# A minibinder for the Pam3 plug protein gp18

Our target was a gp18 domain-containing protein from the baseplate plug of cyanophage Pam3, and the chain we used may be just one domain of it. The site ran along its N-terminal segment and a following strand, with a few residues from near the C-terminus.

Target sequence: MGISTIPLRAIASQSVNVILAGQPCTIDLRQRGGRQYLSLSLNGTPICQGVLLVNRSAIVRAAYTGFIGDIAVIDTQGDDAPEYTGWGTRWFLAFNDAV

We began with an 89-residue minibinder, which faced this site with a helix and part of a β-sheet.

Starting binder: SEEKLKKLEKFAKEMLSQAIIAARIFFASSSEKSGEKPKVSQSVSLVDNILSVNFKVERGNKSFTIKIKKDADDIDSGKYDVEIIMKDN

Backbone model:
Amino acid sequence: MGISTIPLRAIASQSVNVILAGQPCTIDLRQRGGRQYLSLSLNGTPICQGVLLVNRSAIVRAAYTGFIGDIAVIDTQGDDAPEYTGWGTRWFLAFNDAV
Amino acid sequence: SEEKLKKLEKFAKEMLSQAIIAARIFFASSSEKSGEKPKVSQSVSLVDNILSVNFKVERGNKSFTIKIKKDADDIDSGKYDVEIIMKDN
Repeated sequence: MGISTIPLRAIASQSVNVILAGQPCTIDLRQRGGRQYLSLSLNGTPICQGVLLVNRSAIVRAAYTGFIGDIAVIDTQGDDAPEYTGWGTRWFLAFNDAV
Repeated sequence: SEEKLKKLEKFAKEMLSQAIIAARIFFASSSEKSGEKPKVSQSVSLVDNILSVNFKVERGNKSFTIKIKKDADDIDSGKYDVEIIMKDN
């Protein structure tokens, strides 16, 4: 069982190919209207698309999708939605492999 | 170019800073409260136009590894590769 954060750049849009619990994933973050949206694919197959990021809400329901674990945003300084300049300092994208 | 090298250095520093935080969260999320000293290994290299940032922490029966790769010719893009390996034996 483990929780980690996924390293992110403080930029408006990024696409990270990341291996999580042996799962080859792509996490796509896009800025729209001042908000951050996340898309996740596993082995090239979409798990979720264009999910509006909010604090402490699980993004994937792993038991339902076959994805091992889940992802959530953690605001370390309050209870606000992530803003891209705060990635890696205030807001973190956490992965928990035990769900 | 010198500007390209500065951007690569900035990227590596950002990634190492976040790797340290990720490792702290991994070890803090465990119930293990060992007094053992952590063994830390890290490297940054640029080989064949691929910037590689590697960071590993071992303590007790646990290890955390993060490997980050960035195409140096694509430094301004938001694309890069990451591998996160969490072991809890």

Every structure here was computed, and every effect came from a model's assessment of the interface, with nothing measured. A script chose the mutations, all in the binder, and each candidate was built from and compared with the working design, the best one up to that point.

## Along the target's N-terminal segment

Let's begin with I68P, in the binder's third strand, where the isoleucine had rested against the target's P7. Where this mutation was made, predicted affinity fell sharply. The proline kept no consistent contact, and farther off, the binder's I25, F26 and S29 all let go of the target's I3. Proline lacks the backbone NH that a sheet needs, so it probably distorted the strand and shifted the helix too. We stayed with the starting design.

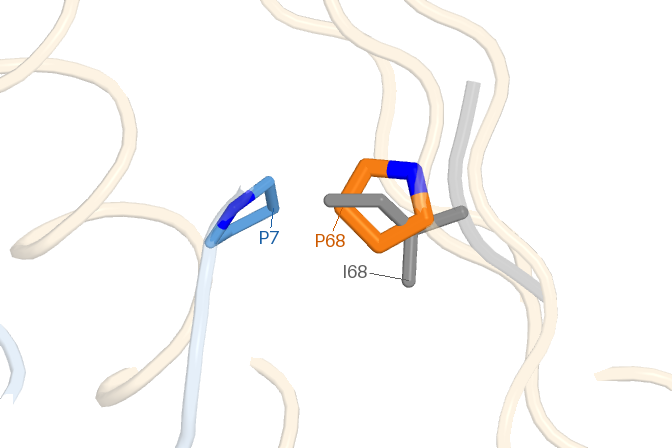
I68P is shown by the target's P7, with the old side chain gray, the new one orange and target residues blue, as in all the close-ups. The close-ups each come from a single predicted structure, whose polar contacts are dashed; the discussion ignores those that don't recur across predictions.

Next came I25V, on the binder's helix, where isoleucine had leaned on the target's I3. Under this mutation, computed affinity went up, and the candidate became the working design. Valine still met I3, while the binder's Q18 moved its hydrogen bond from the backbone of the target's L8 to that of G88. Perhaps the shorter side chain let the helix settle differently, although the contacts alone did not establish why that helped.

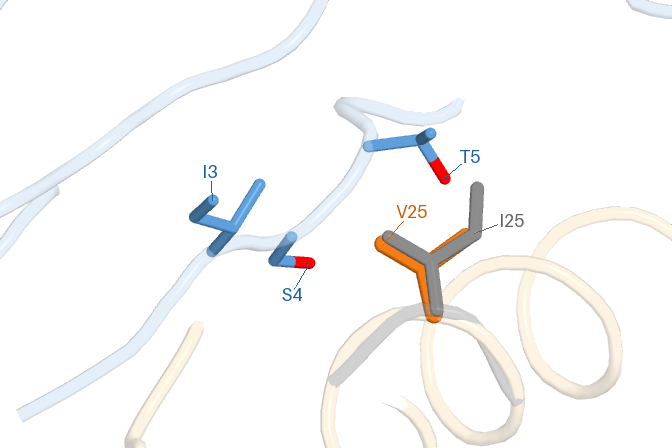
I25V is shown with the target's I3, S4 and T5.

## The strand edge and the surroundings of R9

The binder's fourth strand paired with the target's strand from S15 to I19, and on it E83 lay against the target's I19. If E83I were tested, the model said, it should come out level with the working design. Isoleucine touched the same neighbour, and the binder's I75 and S77 gained backbone hydrogen bonds to the target's R9. The acid's charge apparently mattered little here, and we kept the glutamate.

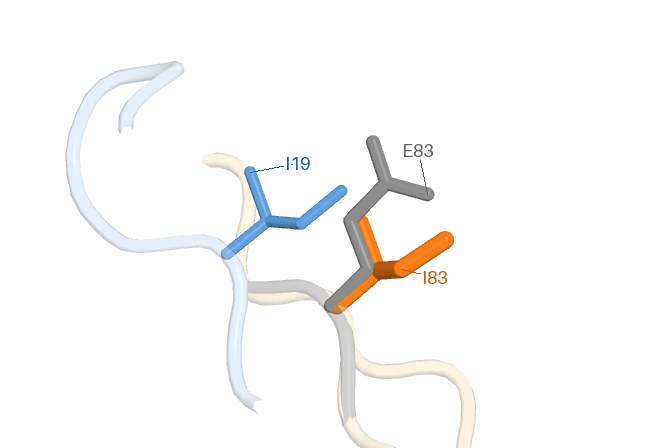
E83I is shown beside the target's I19.

Back on the helix, Q18K replaced a glutamine that touched the target's P7 and G88 and hydrogen-bonded to the G88 backbone. With lysine there, predicted affinity dropped steeply. The new side chain reached P7 and L8 and bonded to the L8 backbone, so it was hardly short of partners. A plausible explanation is the cost of tucking a positive charge into the interface near the target's R9. Glutamine stayed.

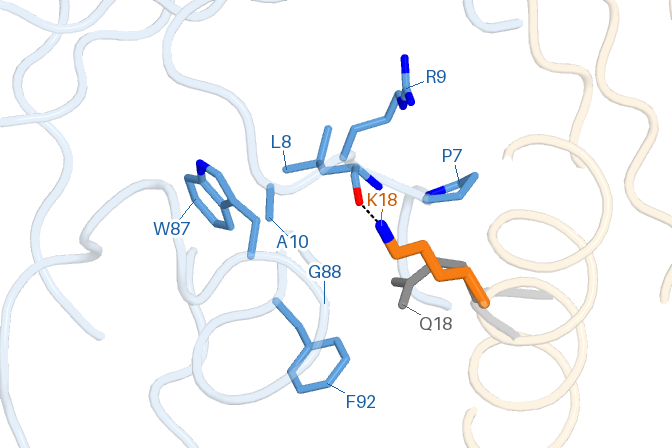
Q18K is shown among the target's P7, L8, R9, A10, W87, G88 and F92.

I75K changed a binder loop residue that only grazed the target's R9. Under this mutation, modelled affinity held steady. The lysine found no lasting partner, and a few contacts shifted elsewhere. Out at the rim, a charge could presumably remain in water at little cost. The working design was unchanged.

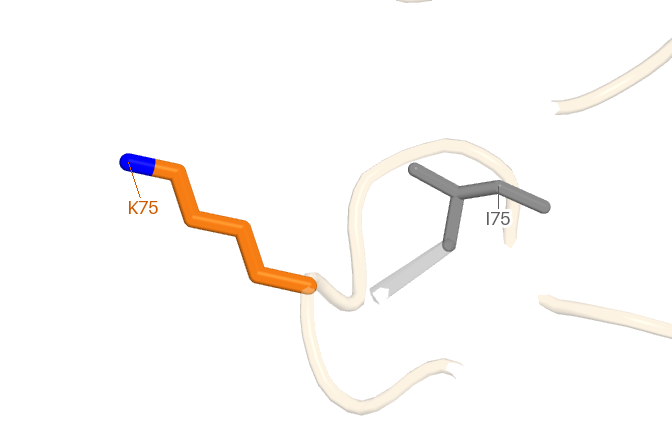
I75K is shown with the old binder laid onto the new pose, and no target residue is near enough to be drawn.

## Across the target from G2 to P7

Now consider A22H, where the helix's small alanine had brushed the target's S4 and T5. This candidate was predicted to come out far behind the working design. The model could not place the binder with any confidence, so there were no new contacts to trust. Most likely the helix passed too close to the target to admit a ring, and we kept alanine.

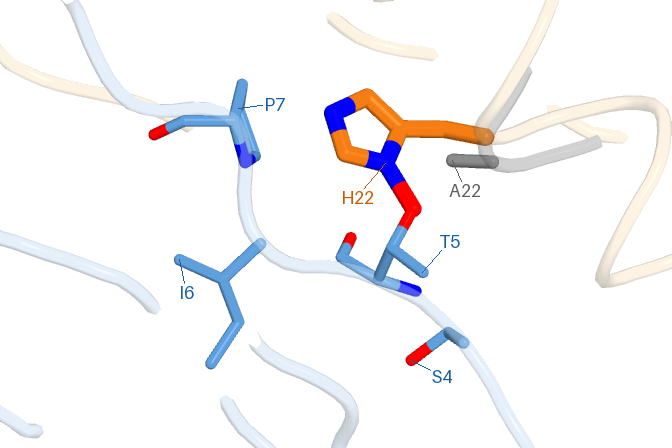
A22H is shown with the target's S4, T5, I6 and P7.

A turn along the helix, F26M replaced a phenylalanine that covered the target's G2 and made a backbone hydrogen bond with I3. Where methionine went in, computed affinity slipped. The backbone bond survived, but the G2 contact disappeared, as did one between the binder's F64 and the target's S4. Glycine leaves its backbone exposed, and a flat ring may cover that surface better than a flexible chain. Phenylalanine remained.

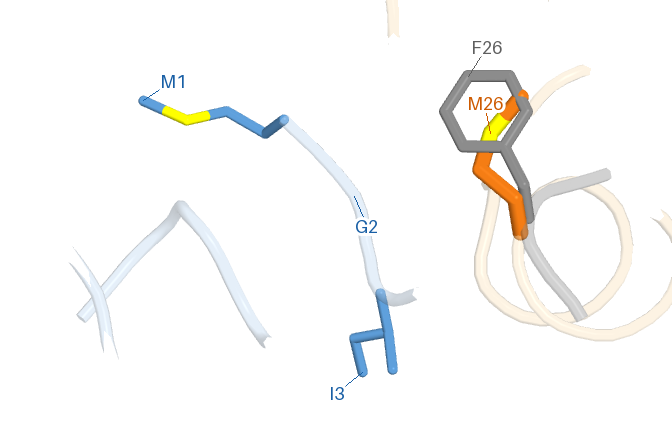
F26M is shown with the target's M1, G2 and I3.

In the third strand, I66T altered another isoleucine that sat against the target's P7. Under this mutation, predicted affinity was essentially unchanged. Threonine only skimmed P7, and the binder's M86 lost touch with the target's I3. Close packing from position 66 therefore seemed dispensable, but with no gain we carried isoleucine forward.

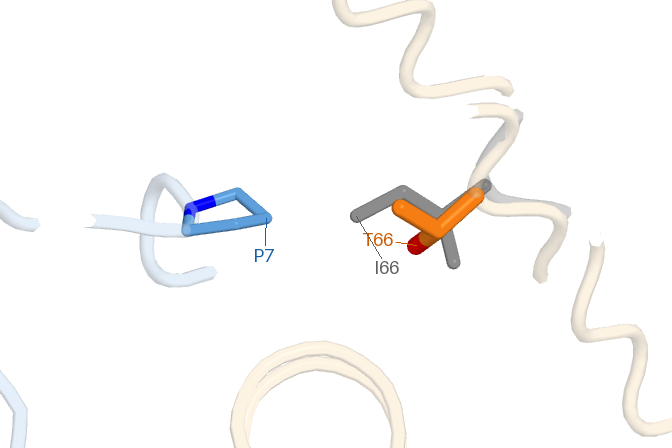
I66T is shown beside the target's P7.

## Around R9, P7 and the end of the paired strand

The next candidate combined F11W and I84L. On the helix, F11 had lain against the target's R9, while on the fourth strand I84 had touched the target's I6 and V18 and made a backbone bond with I19. The pair was expected to come out ahead, and it became the working design.

Tryptophan stayed against R9, and the binder's M15 joined it there. Leucine kept the backbone bond but now touched the target's S4 and L20, and the binder's A22 gained a backbone hydrogen bond to S4. A broad indole suits arginine, offering both a packing surface and a cation–π partner, but this candidate alone could not divide the credit.

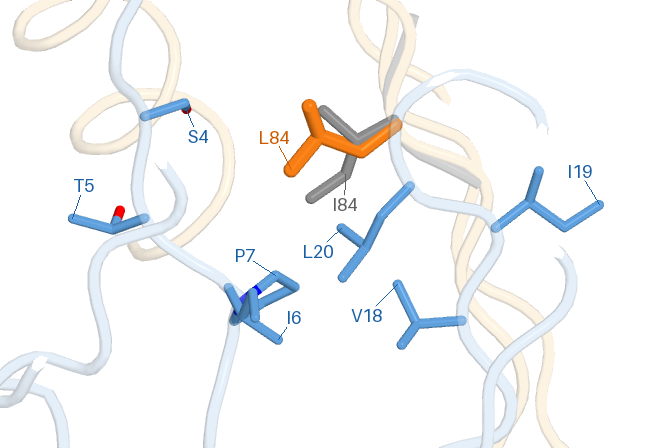
I84L is shown among the target's S4, T5, I6, P7, V18, I19 and L20.

With I66M we returned to the isoleucine against the target's P7. Where methionine took its place, modelled affinity was preserved. It met P7 just as isoleucine had, and nothing else changed. Together with the threonine result, this suggested a forgiving position, and we left it alone.

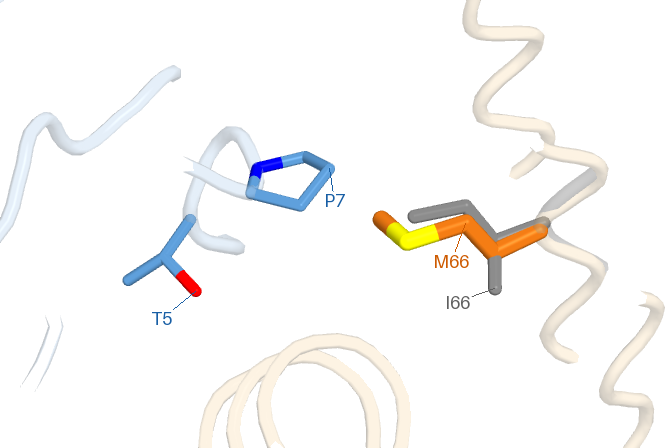
I66M is shown with the target's T5 and P7.

Then W11F exchanged the tryptophan lying against the target's R9 for the original phenylalanine, leaving L84 in place. Under this mutation, predicted affinity went down. Phenylalanine still touched R9, but the binder's M15 no longer did, and its K70 again sat near that like charge. The binder's I75 and S77 regained backbone bonds to R9 without making up the loss. This isolated a benefit from the tryptophan, plausibly through better accommodation of the arginine, so W11 stayed.

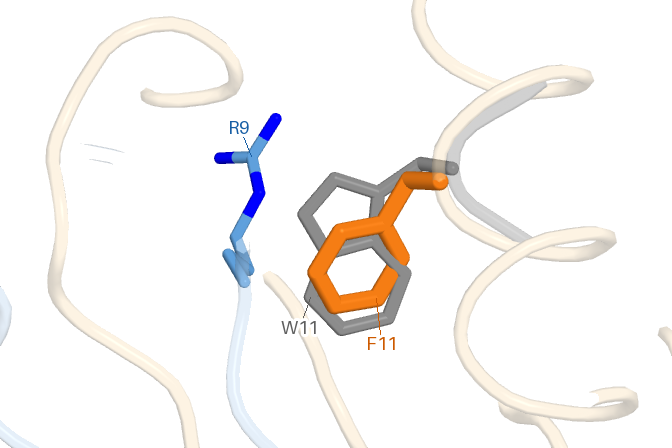
W11F is shown beside the target's R9.

Another candidate joined W11F with I66M, changing residues that touched the target's R9 and P7, respectively. In the prediction, it came out behind the working design. Both contacts persisted, but again M15 left R9 and K70 lay near it, and the binder's Q18 switched from the target's G88 to L8. Given the single mutations, the missing tryptophan was the likely cause. We kept neither change.

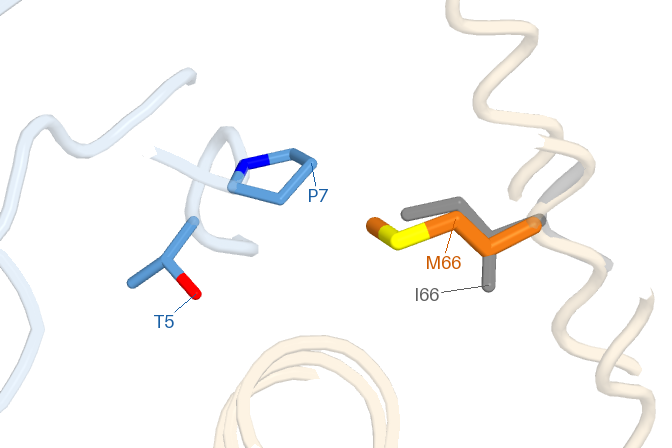
I66M is shown with the target's T5 and P7 in the candidate that also carried W11F.

## The fourth strand and the flanking helix

G78Y and Y80K came together. The binder's G78, in a loop, had made a backbone bond with the target's S15. Y80 had paired its backbone with the target's S15 and N17, touched V16, and hydrogen-bonded to Q14 and the P7 backbone. Where both mutations were made, computed affinity plunged, and the model found no reliable arrangement for the complex. Tyrosine may have crowded a turn suited to glycine, or lysine may have brought unwelcome charge near the target's R9. We could not separate the two, and dropped both.

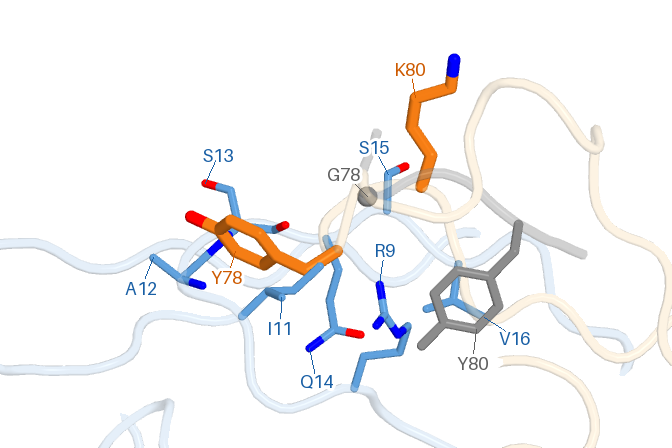
Y80K and G78Y are shown laid onto the earlier design's pose, with the target's R9 and I11 through V16.

Next, A22M was paired with Y80F. The alanine's backbone had bonded to the target's S4, and the tyrosine had those same ties to P7 and Q14 through N17. Under this pair, predicted affinity fell a long way, and neither was kept.

Methionine pressed against the target's T5 and P7, while the S4 bond and the binder's F26 backbone bond to I3 vanished. Phenylalanine preserved the strand pairing and touched P7, R9 and V16, but lacked the hydroxyl's hydrogen bonds. Recalling A22H, we might suspect bulk at position 22, although neither mutation was tried alone.

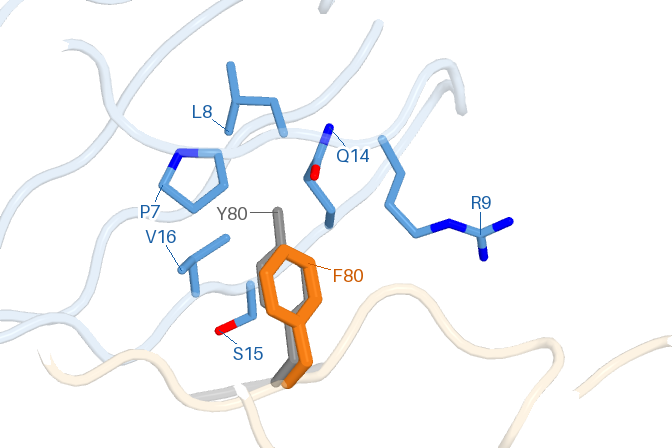
Y80F is shown among the target's P7, L8, R9, Q14, S15 and V16.

S29Y and D81L changed a helix serine that lightly touched the target's G2 and I3, and a strand aspartate that hydrogen-bonded to the target's N17. If tested, this candidate was expected to trail the working design. Tyrosine only grazed I3, and leucine lay against N17 without a hydrogen bond. Losing that polar partnership could explain the decline, though the tyrosine might have contributed. Both original residues stayed.

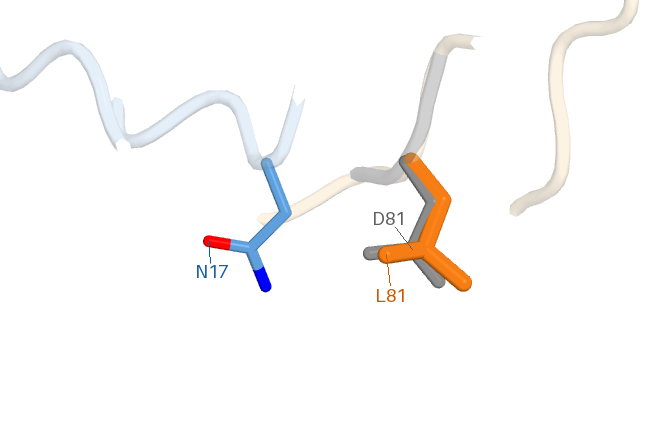
D81L is shown beside the target's N17.

Y80L and E83V both fell on the fourth strand, replacing the tyrosine bonded to the target's P7 and Q14 and the glutamate resting on I19. Where these were made, modelled affinity was preserved, and the working design stood. Leucine kept the backbone pairing and touched the target's R9 and V16, and valine met I19. The tyrosine's side-chain bonds were gone, as was a salt bridge from the binder's E14 to R9. Unless valine compensated, those bonds were apparently dispensable, which cast further suspicion on A22M in the earlier pair.

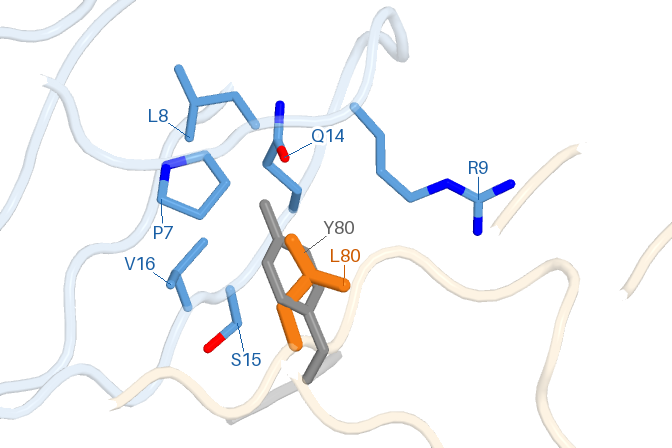
Y80L is shown among the target's P7, L8, R9, Q14, S15 and V16.

## The whole interface

The best design overall carried F11W, I25V and I84L. It was predicted to bind far better than the starting design, with a confidently modelled interface.

Final binder: SEEKLKKLEKWAKEMLSQAIIAARVFFASSSEKSGEKPKVSQSVSLVDNILSVNFKVERGNKSFTIKIKKDADDIDSGKYDVELIMKDN

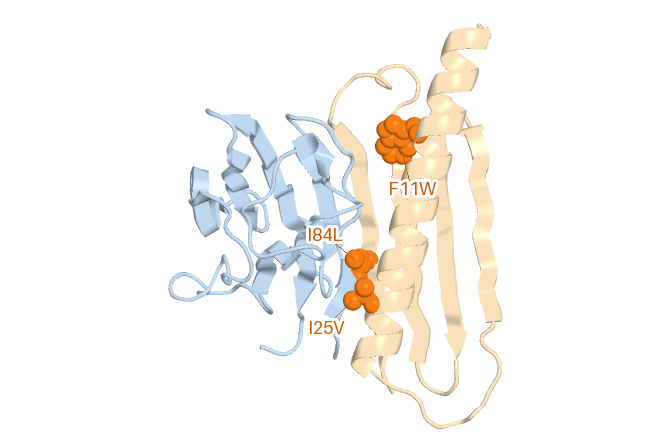
The final complex is shown with the target pale blue, the binder pale orange and the side chains that differ from the start as orange spheres.

So what did this target want? The predictions favored a binder strand paired with the target's S15, N17 and I19, through the backbones of G78, Y80, V82 and L84, alongside a helix lying over the target's N-terminal segment. On that helix, they favored tryptophan at 11 against the target's R9, neutral glutamine at 18 near G88, tiny alanine at 22 by S4, compact valine at 25 on I3, and phenylalanine at 26 over G2.

On the sheet, the best model had isoleucine at 68 against the target's P7 and hydrophobic side chains at 80, 82 and 84, though the leucine at 84 was never assessed alone. Aspartate at 81, facing the target's N17, seemed worth keeping, while positions 66, 75 and 83 tolerated the substitutions tried. The predictions argued against proline at 68, lysine at 18, bulk at 22, methionine at 26, and the combination of tyrosine at 78 with lysine at 80.